Predicted effects of mutations in a 90-residue minibinder against protein S100-Z-like

The target is protein S100-Z-like from Pseudophryne corroboree.

Target sequence: MPTQLETALEEMIAVFYEFSKQEGNQNLLTKGELQKLLQEELKLPEWTQKDPSYVDIILKTVDENKDGQVSFEEYAKLVSRLIQSYHDFNQ

Starting minibinder sequence: MKEIIEFLRKMPLSEAGKLAKGNPELKRELLFDFFILFEAGIDYDKKAGKGVISDDYKKKKYKKILKSILKKLAKISPKYKKIYEELLKQ

The two are predicted to dock like this:
């Protein structure tokens, strides 16, 4: 049986591919797929419903190739920063 | 506006979380607001180091985030209600 940590890692990976396989290159998240992932998997503030500018903010911190696509490696770095913020916000 | 941005970017996240302790939905939304403010600070710092900061980028990006944070904090703190009201005058 997988451990609690193994399960969490497998689920994080599965979420990436659930959204990346929808359109285009199935191993990369488009900007639209990243937006959908964030909206469906996280509790976002109300203002984000009508204004996707937060997606551009995130892309600029992780996307080095400037094509608006996110590799799994870049997603993992983003998740790492989310973990740190969640940890610090809760102590 | 600048003073409010700098204040919130430097607020310890543990302090913000403690203020929202009694309201878990507010806390979850506030967490993402602060996350985005932090991410915006990374990009802002990079562009300030290059000497290029667009007024449009700054106004649109921070104003919505600041309003979202302060409106939530104003619900639970008279201190932040006063700050929120000052932001609305700008």
């Amino acid at each position: 049986m997988p451990t609690q940590l193994e399960t969490a890692l497998e689920e994080m990976i599965a979420v990436f591919y659930e959204f990346s396989k929808q359109e285009g290159n199935q191993n990369l998240l488009t900007k639209g797929e990243l937006q959908k992932l964030l909206q469906e998997e996280l509790k976002l503030p109300e203002w984000t419903q009508k204004d996707p500018s937060y997606v551009d903010i995130i892309l600029k911190t992780v996307d080095e190739n400037k094509d608006g696509q996110v590799s799994f490696e870049e997603y993992a770095k983003l998740v790492s920063r989310l973990i740190q913020s969640y940890h610090d916000f809760n102590q | 506006m600048k003073e409010i941005i700098e204040f919130l970017r430097k607020m310890p996240l543990s302090e913000a979380g403690k203020l929202a302790k009694g309201n878990p939905e507010l806390k979850r939304e506030l967490l993402f607001d602060f996350f985005i403010l932090f991410e915006a600070g990374i990009d802002y710092d990079k562009k300030a180091g290059k000497g290029v900061i667009s007024d449009d980028y700054k106004k649109k990006k921070y104003k919505k985030i600041l309003k979202s944070i302060l409106k939530k904090l104003a619900k639970i703190s008279p201190k932040y209600k006063k700050i929120y009201e000052e932001l609305l005058k700008q």

Every structure, contact and effect on binding given here was computed, by a structure prediction model and the score it assigns to the interface, and none was measured.

The first variant carries K27R and K64Y. K27, on the binder's helix 3, lies against the target's F89 and hydrogen-bonds to its N90. K64, on helix 4, sits against the target's D51 and forms a salt bridge with it. The pair is worth a look, because it is predicted to impair binding to the target. The starting design therefore remains the working design. R27 keeps both of the lysine's contacts, while Y64 has only a marginal contact with the target's W47. The salt bridge between the binder's E29 and the target's K43 also disappears. A likely reason for the decline is that tyrosine, being uncharged, cannot replace the lysine's attraction to D51.

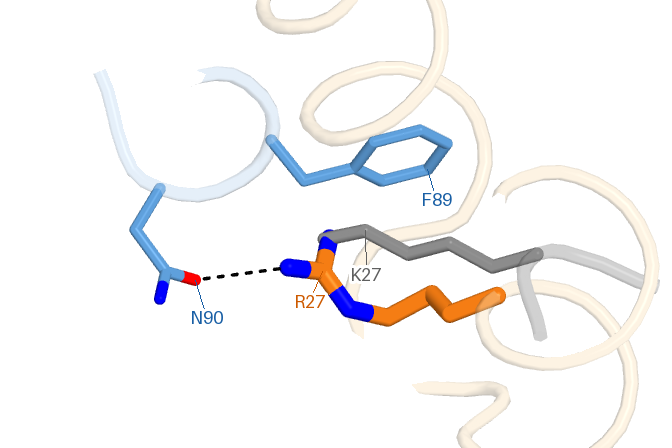
K27R in close-up, with the old side chain in gray, the new one in orange and the target's F89 and N90 in blue. Dashes in these pictures mark polar contacts in a single prediction; some don't hold up in repeat predictions, and the text doesn't count them.

The next variant combines K27H with L66A. K27 has the same F89 and N90 contacts as before, and L66, on helix 4, has no lasting contact with the target. When K27H and L66A are introduced into the working design, predicted binding to the target holds steady, and neither mutation is kept. H27 still rests on F89 and hydrogen-bonds to N90. Elsewhere, the binder's K61 gains a salt bridge with D51, while E29 loses its bridge to the target's K43, and E39 and I42 both lose their packing against T61. These gains and losses may roughly cancel.

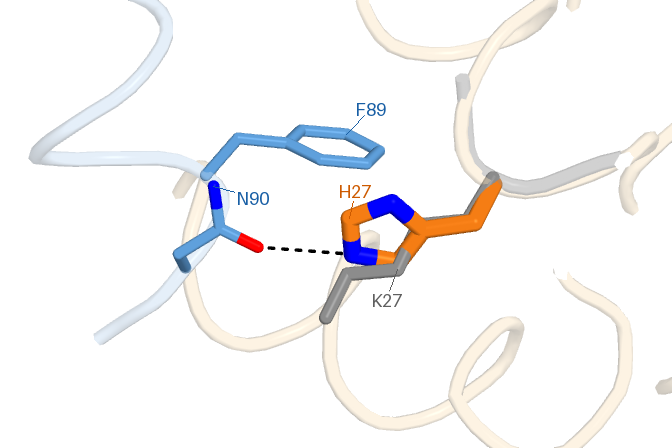
K27H in close-up, with the target's F89 and N90.

S14H and K47E are tested together. S14, on helix 2, touches the target's Q91, and its backbone hydrogen-bonds with the backbone of D88. K47, on helix 3, sits near the target's K60, a lysine facing a lysine. Carrying S14H and K47E, the binder is expected to attach to the target with equal firmness, so the working design stays unchanged. H14 keeps the Q91 contact but loses the backbone hydrogen bond, and E47 makes no lasting contact. Relief from the repulsion at K60 may offset the lost bond, though the pair cannot show this directly.

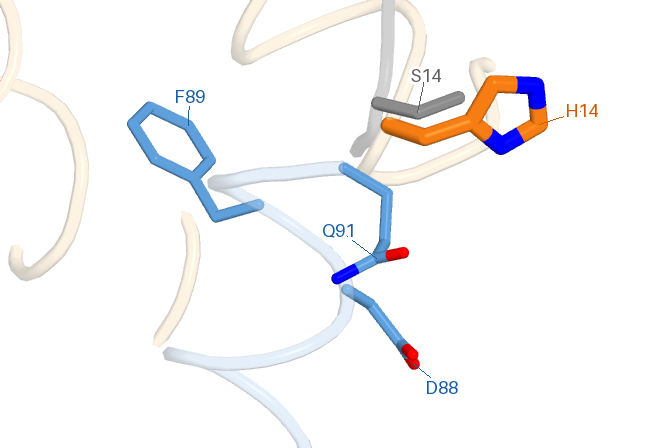
S14H in close-up, with the target's D88, F89 and Q91.

Another variant changes the same serine to methionine, S14M, and adds I65W. S14 has the Q91 and D88 contacts just described, and I65, on helix 4, packs against the target's W47. The combination is worth a look, because it is predicted to impair binding to the target; it is not carried forward. The model does not place either new side chain reliably, so no replacement contacts can be described. Tryptophan is much larger than isoleucine and may not fit beside W47, but S14M could equally be at fault.

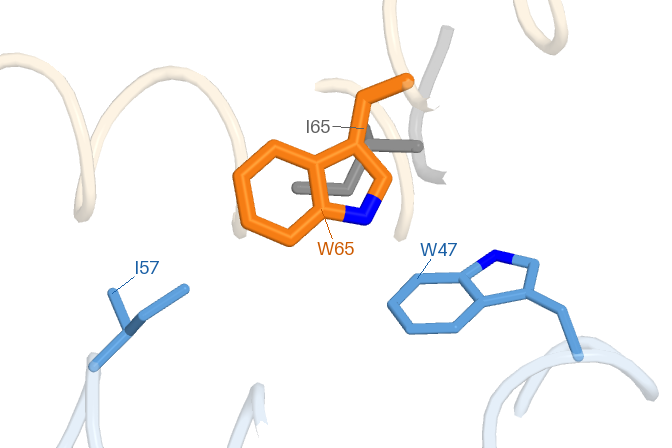
I65W in close-up, with the target's W47 and I57.

I36K and K61R come next. I36, on helix 3, is buried against the target's Y54 and I58, and K61, on helix 4, lies along the target's I57. When the two mutations are introduced into the working design, predicted binding to the target declines sharply, and both are dropped. Again the placement of the new side chains is too uncertain to read contacts from. The likelier cause is I36K, which puts a charge where a greasy side chain met largely nonpolar neighbors, whereas K61R keeps its charge. The two were not separated, however.

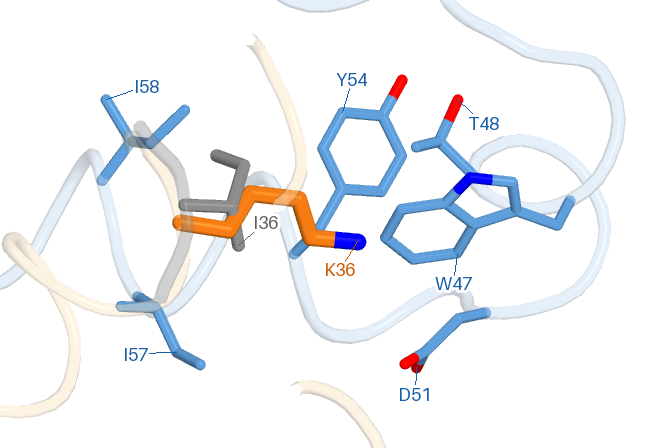
I36K in close-up, with the target's W47, T48, D51, Y54, I57 and I58.

A triple variant brings together L31D, I36V and K64R. L31, on helix 3, packs against the target's Y86 and F89; I36 covers Y54 and I58; K64 holds its salt bridge with D51. Carrying L31D, I36V and K64R, the binder is predicted to attach to the target with equal firmness, and the working design does not change. D31 keeps Y86 but loses F89. V36 stays on Y54 and exchanges I58 for W47. R64 keeps the bridge to D51 and also reaches W47. The binder's F35 gains contacts with I58 and S85, while the S14 backbone bond and a salt bridge from E25 to the target's K43 are lost. Valine and arginine preserve the character of the residues they replace, which may help balance the loss at position 31.

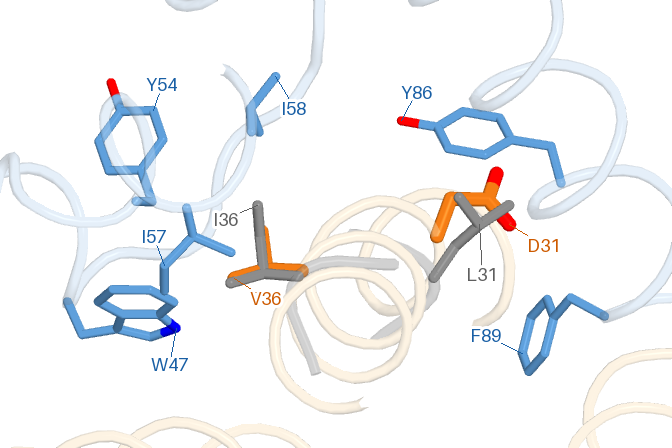
I36V and L31D in close-up, with the target's W47, Y54, I57, I58, Y86 and F89.

The following variant contains I42E, K47E and Y57D. I42, on helix 3, packs against the target's T61. K47 is the lysine close to K60, and Y57, on helix 4, only grazes that same K60. This set is worth a look, because it is predicted to improve binding to the target, and all three mutations enter the working design. E42 forms a salt bridge with the target's R81, E47 lightly touches K60, and D57 has no lasting contact. The binder's E29 now also reaches L44, and F35 reaches I58. A plausible reason is charge: the new acids lie near a basic stretch of the target, although the share of each mutation is unknown.

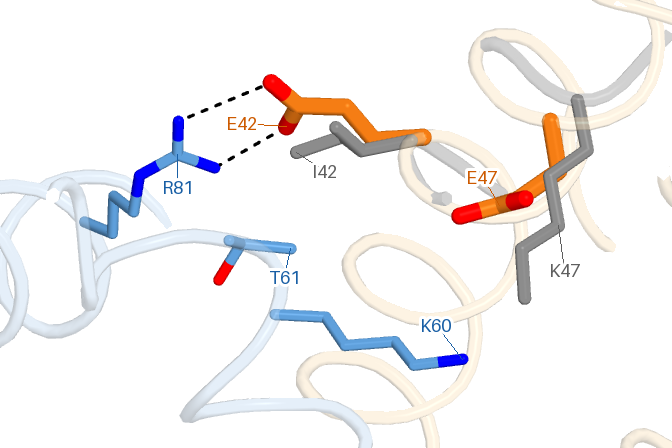
I42E and K47E in close-up, with the target's K60, T61 and R81.

F35Q, E39L and K72R are tried on this new background. F35, on helix 3, packs among the target's I58, L78, R81 and L82. E39, one turn further along, hydrogen-bonds to T61, packs against it and forms a salt bridge with R81. K72, on helix 4, brushes P45. When all three are introduced into the working design, predicted binding to the target falls by a large margin, and none is retained. Q35 touches only S85, and L39 lies against I58, T61 and R81 without a salt bridge. E29 also loses its contacts with the target's K43 and L44. The variant gives up both a large aromatic contact and a charge pair, and either loss could weigh heavily.

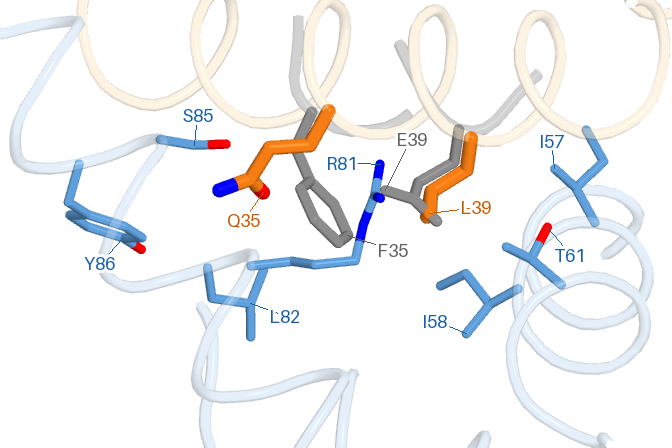
F35Q and E39L in close-up, with the target's I57, I58, T61, R81, L82, S85 and Y86.

A second change at the same phenylalanine, F35L, is paired with L30F. L30, on helix 3, packs against the target's F89, and F35 has the four contacts listed above. Carrying L30F and F35L, the binder is predicted to attach to the target far less firmly, so the working design is kept as it was. F30 still meets F89, but L35 retains only L82. The hydrogen bond from the binder's D33 to the target's W47 is also lost. Leucine is nonpolar but smaller than phenylalanine, which may be why it covers less of this surface; a contribution from L30F cannot be excluded.

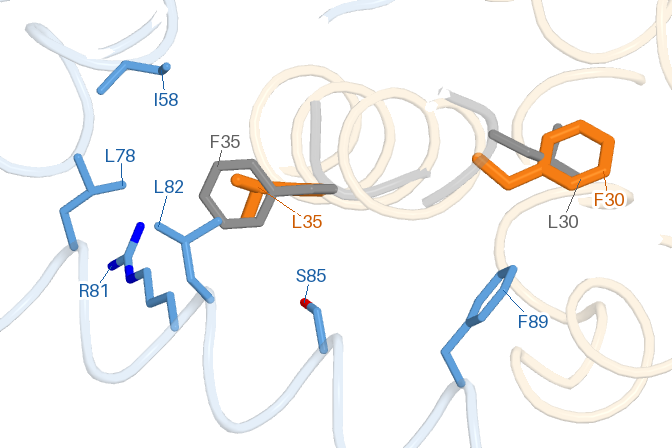
F35L and L30F in close-up, with the target's I58, L78, R81, L82, S85 and F89.

R28S and E29A alter two neighbors on helix 3. R28 lies against the target's K43, and E29 packs against K43, L44 and P45 and forms a salt bridge with K43. The double mutation is worth a look, because it is predicted to impair binding to the target, and it is discarded. S28 still touches K43, but A29 keeps only P45. Alanine has no charge to offer K43 and little surface to cover L44, which probably accounts for at least part of the decline.

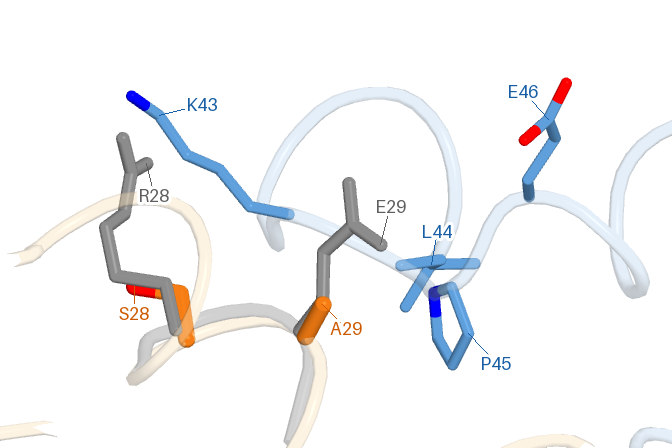
E29A and R28S in close-up, with the target's K43, L44, P45 and E46.

D43I and S77E follow. D43, on helix 3, packs against the target's K60, and S77, in a loop, has no lasting contact with the target. When D43I and S77E are introduced into the working design, predicted binding to the target improves, and both are carried forward. I43 keeps K60 and adds T61, while E77 remains without a contact. The binder's Y44 also comes to rest on I57. The wider nonpolar contact at position 43 is a reasonable explanation, but S77E was not tested apart from it.

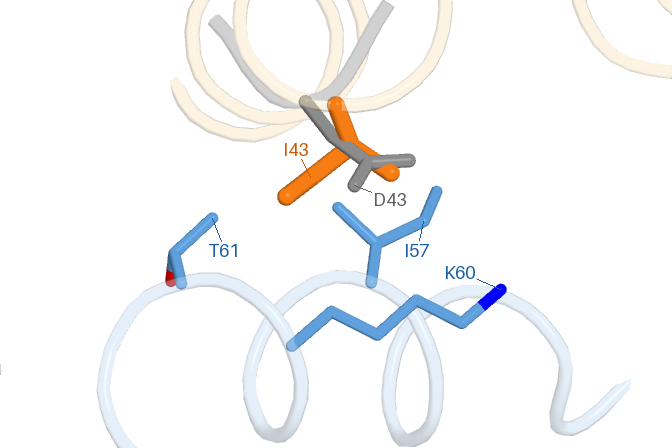
D43I in close-up, with the target's I57, K60 and T61.

K27H now returns, this time with S54N. K27 still rests on F89 and hydrogen-bonds to N90, and S54, in a loop, makes no lasting contact. Carrying K27H and S54N, the binder is predicted to attach to the target more firmly, and both mutations join the working design. Yet H27 keeps only F89, losing the bond to N90, N54 touches nothing on the target, and Y44 moves off I57. The contacts do not explain the gain.

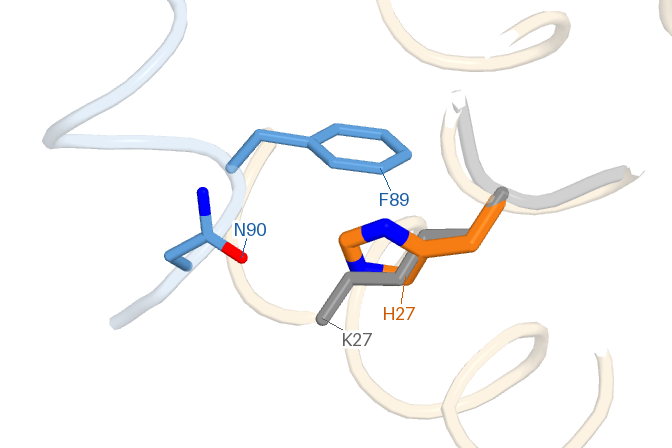
K27H in close-up, with the target's F89 and N90.

L26I and F38R both fall on helix 3, at positions with no lasting contact with the target. The pair is worth a look, because it is predicted to improve binding to the target, and both mutations are carried forward. Neither I26 nor R38 gains a contact, and the rest of the interface is unchanged. Any benefit must be indirect, and the contacts give no reason for it.

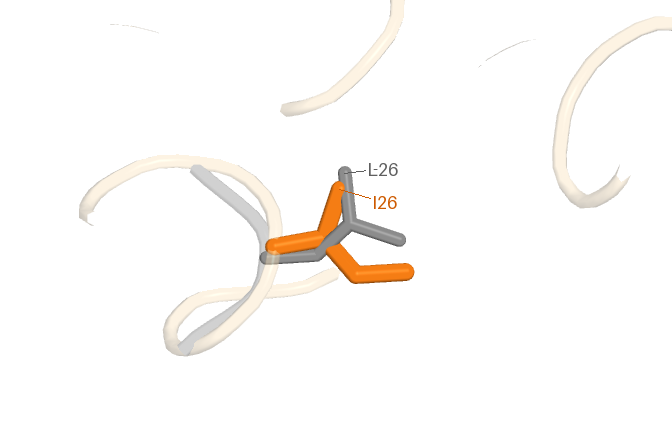
L26I in close-up, where no target residue is close enough to be drawn.

A further triple variant has L19I, A40L and L87V. A40, on helix 3, packs against the target's I57, while L19 on helix 2 and L87 on helix 5 are out of contact. When the three are introduced into the working design, predicted binding to the target holds steady, and they are left out. L40 still meets only I57, and the other two remain out of contact. I43 gains I57 and K64 gains W47, but K61 loses S53. The larger side chain at position 40 reaches no additional target residue, which is consistent with the lack of change.

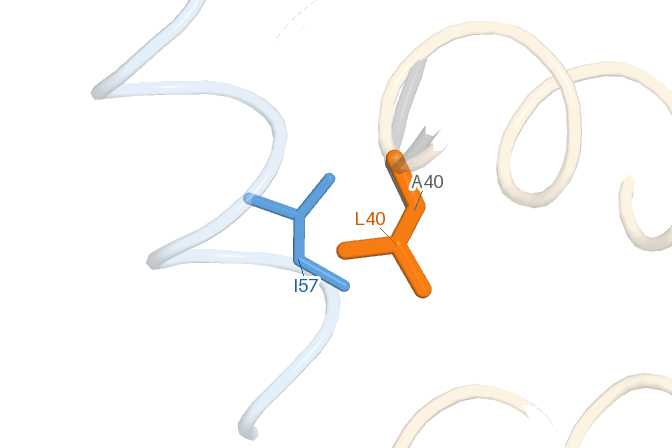
A40L in close-up, with the target's I57.

H27R is combined with Y62F. H27 packs against F89, and Y62, on helix 4, has no lasting contact with the target. Carrying H27R and Y62F, the binder is predicted to attach to the target with equal firmness, so H27 and Y62 stay. R27 remains on F89 and restores a hydrogen bond to N90, while F62 is still out of contact. I43 gains I57, and K61 again loses S53. The extra hydrogen bond seems to add little overall.

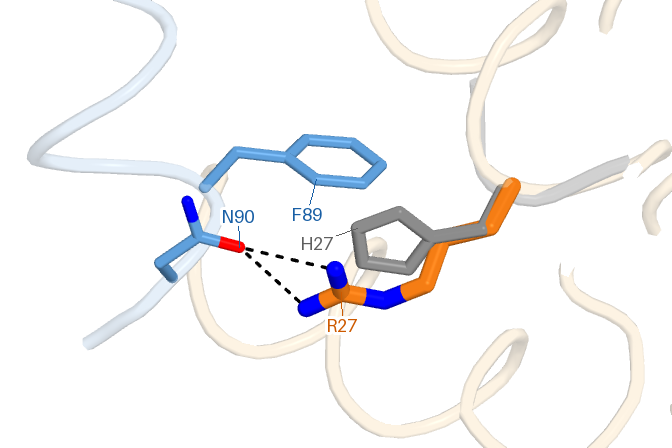
H27R in close-up, with the target's F89 and N90.

I43W and E47G revisit two positions near the target's K60. I43 packs against K60 and T61, and E47 by now forms a salt bridge with K60. The pair is worth a look, because it is predicted to impair binding to the target, and the working design keeps I43 and E47. W43 touches K60 but not T61, and G47 touches nothing. E39 also loses its packing on T61, and E42 its salt bridge with R81. Glycine has no side chain to pair with K60, which probably contributes, though the tryptophan may as well.

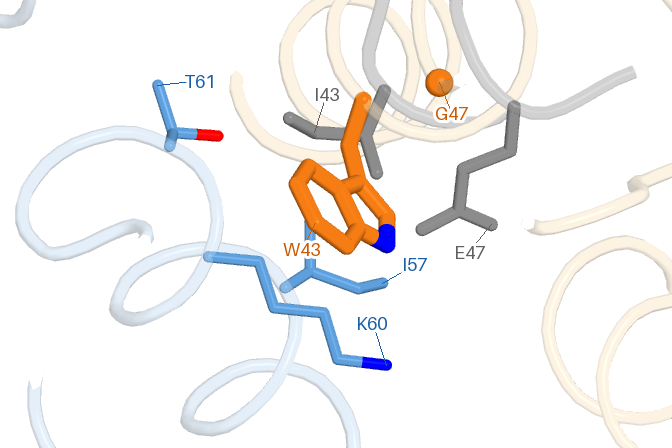
I43W and E47G in close-up, with the target's I57, K60 and T61.

E29A is tested again, now with F34V. E29 packs against the target's K43, L44 and P45 and holds the salt bridge with K43; F34, also on helix 3, only skims F89. When E29A and F34V are introduced into the working design, predicted binding to the target drops by a large margin, and both are rejected. A29 has just a faint contact with K43, whereas V34 packs more fully against F89. That gain evidently does not make up for the rest, and the lost charge pair at K43 is a likely part of the cause.

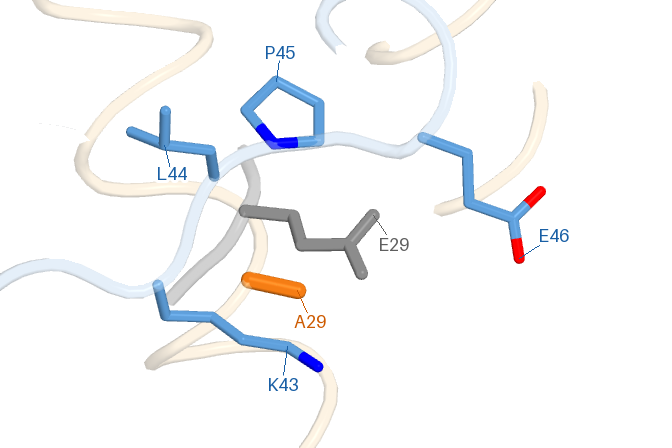
E29A in close-up, with the target's K43, L44, P45 and E46.

The best design overall is therefore the one reached with L26I and F38R. It differs from the start by L26I, K27H, F38R, I42E, D43I, K47E, S54N, Y57D and S77E, and its predicted binding is far better than that of the starting design.

Final minibinder sequence: MKEIIEFLRKMPLSEAGKLAKGNPEIHRELLFDFFILREAGEIYDKEAGKGVINDDDKKKKYKKILKSILKKLAKIEPKYKKIYEELLKQ

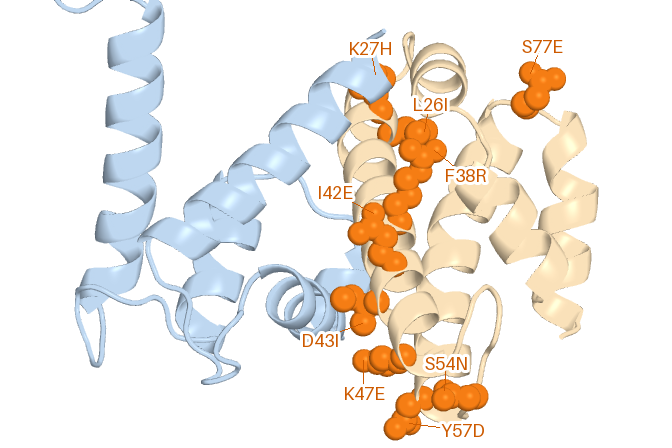
The whole final complex, with the target in pale blue, the binder in pale orange and the side chains that differ from the start as orange spheres.

What this target wants, according to the predictions, is a binder whose helix 3 combines nonpolar side chains with well-placed acids. Position 35 calls for phenylalanine among I58, L78, R81 and L82: both variants that replace it, with glutamine or leucine, fall far behind, though each carries other mutations. Position 36 should stay nonpolar against Y54 and I58, since valine is tolerated in combination and the variant with lysine does much worse.

Acids are favored opposite the target's basic residues. E29 faces K43, and both variants with alanine there lose ground. E39 and E42 face R81, and E47 faces K60, where the starting lysine met a like charge. Isoleucine at position 43, against K60 and T61, belongs to an improved variant, and the one with tryptophan there is worse. On helix 4, a basic residue at position 64 suits D51: arginine is tolerated, while tyrosine appears in a weaker variant.

Position 27 is more permissive, as lysine, arginine and histidine all rest on F89, and the hydrogen bond to N90 does not track with the predicted outcome. The things to avoid are a charge in the nonpolar patch around Y54 and I58, a smaller or polar side chain in place of F35, and the loss of acids facing K43, K60 or R81. Because the mutations were always tested in groups, these remain preferences of the model, not proven effects of single residues.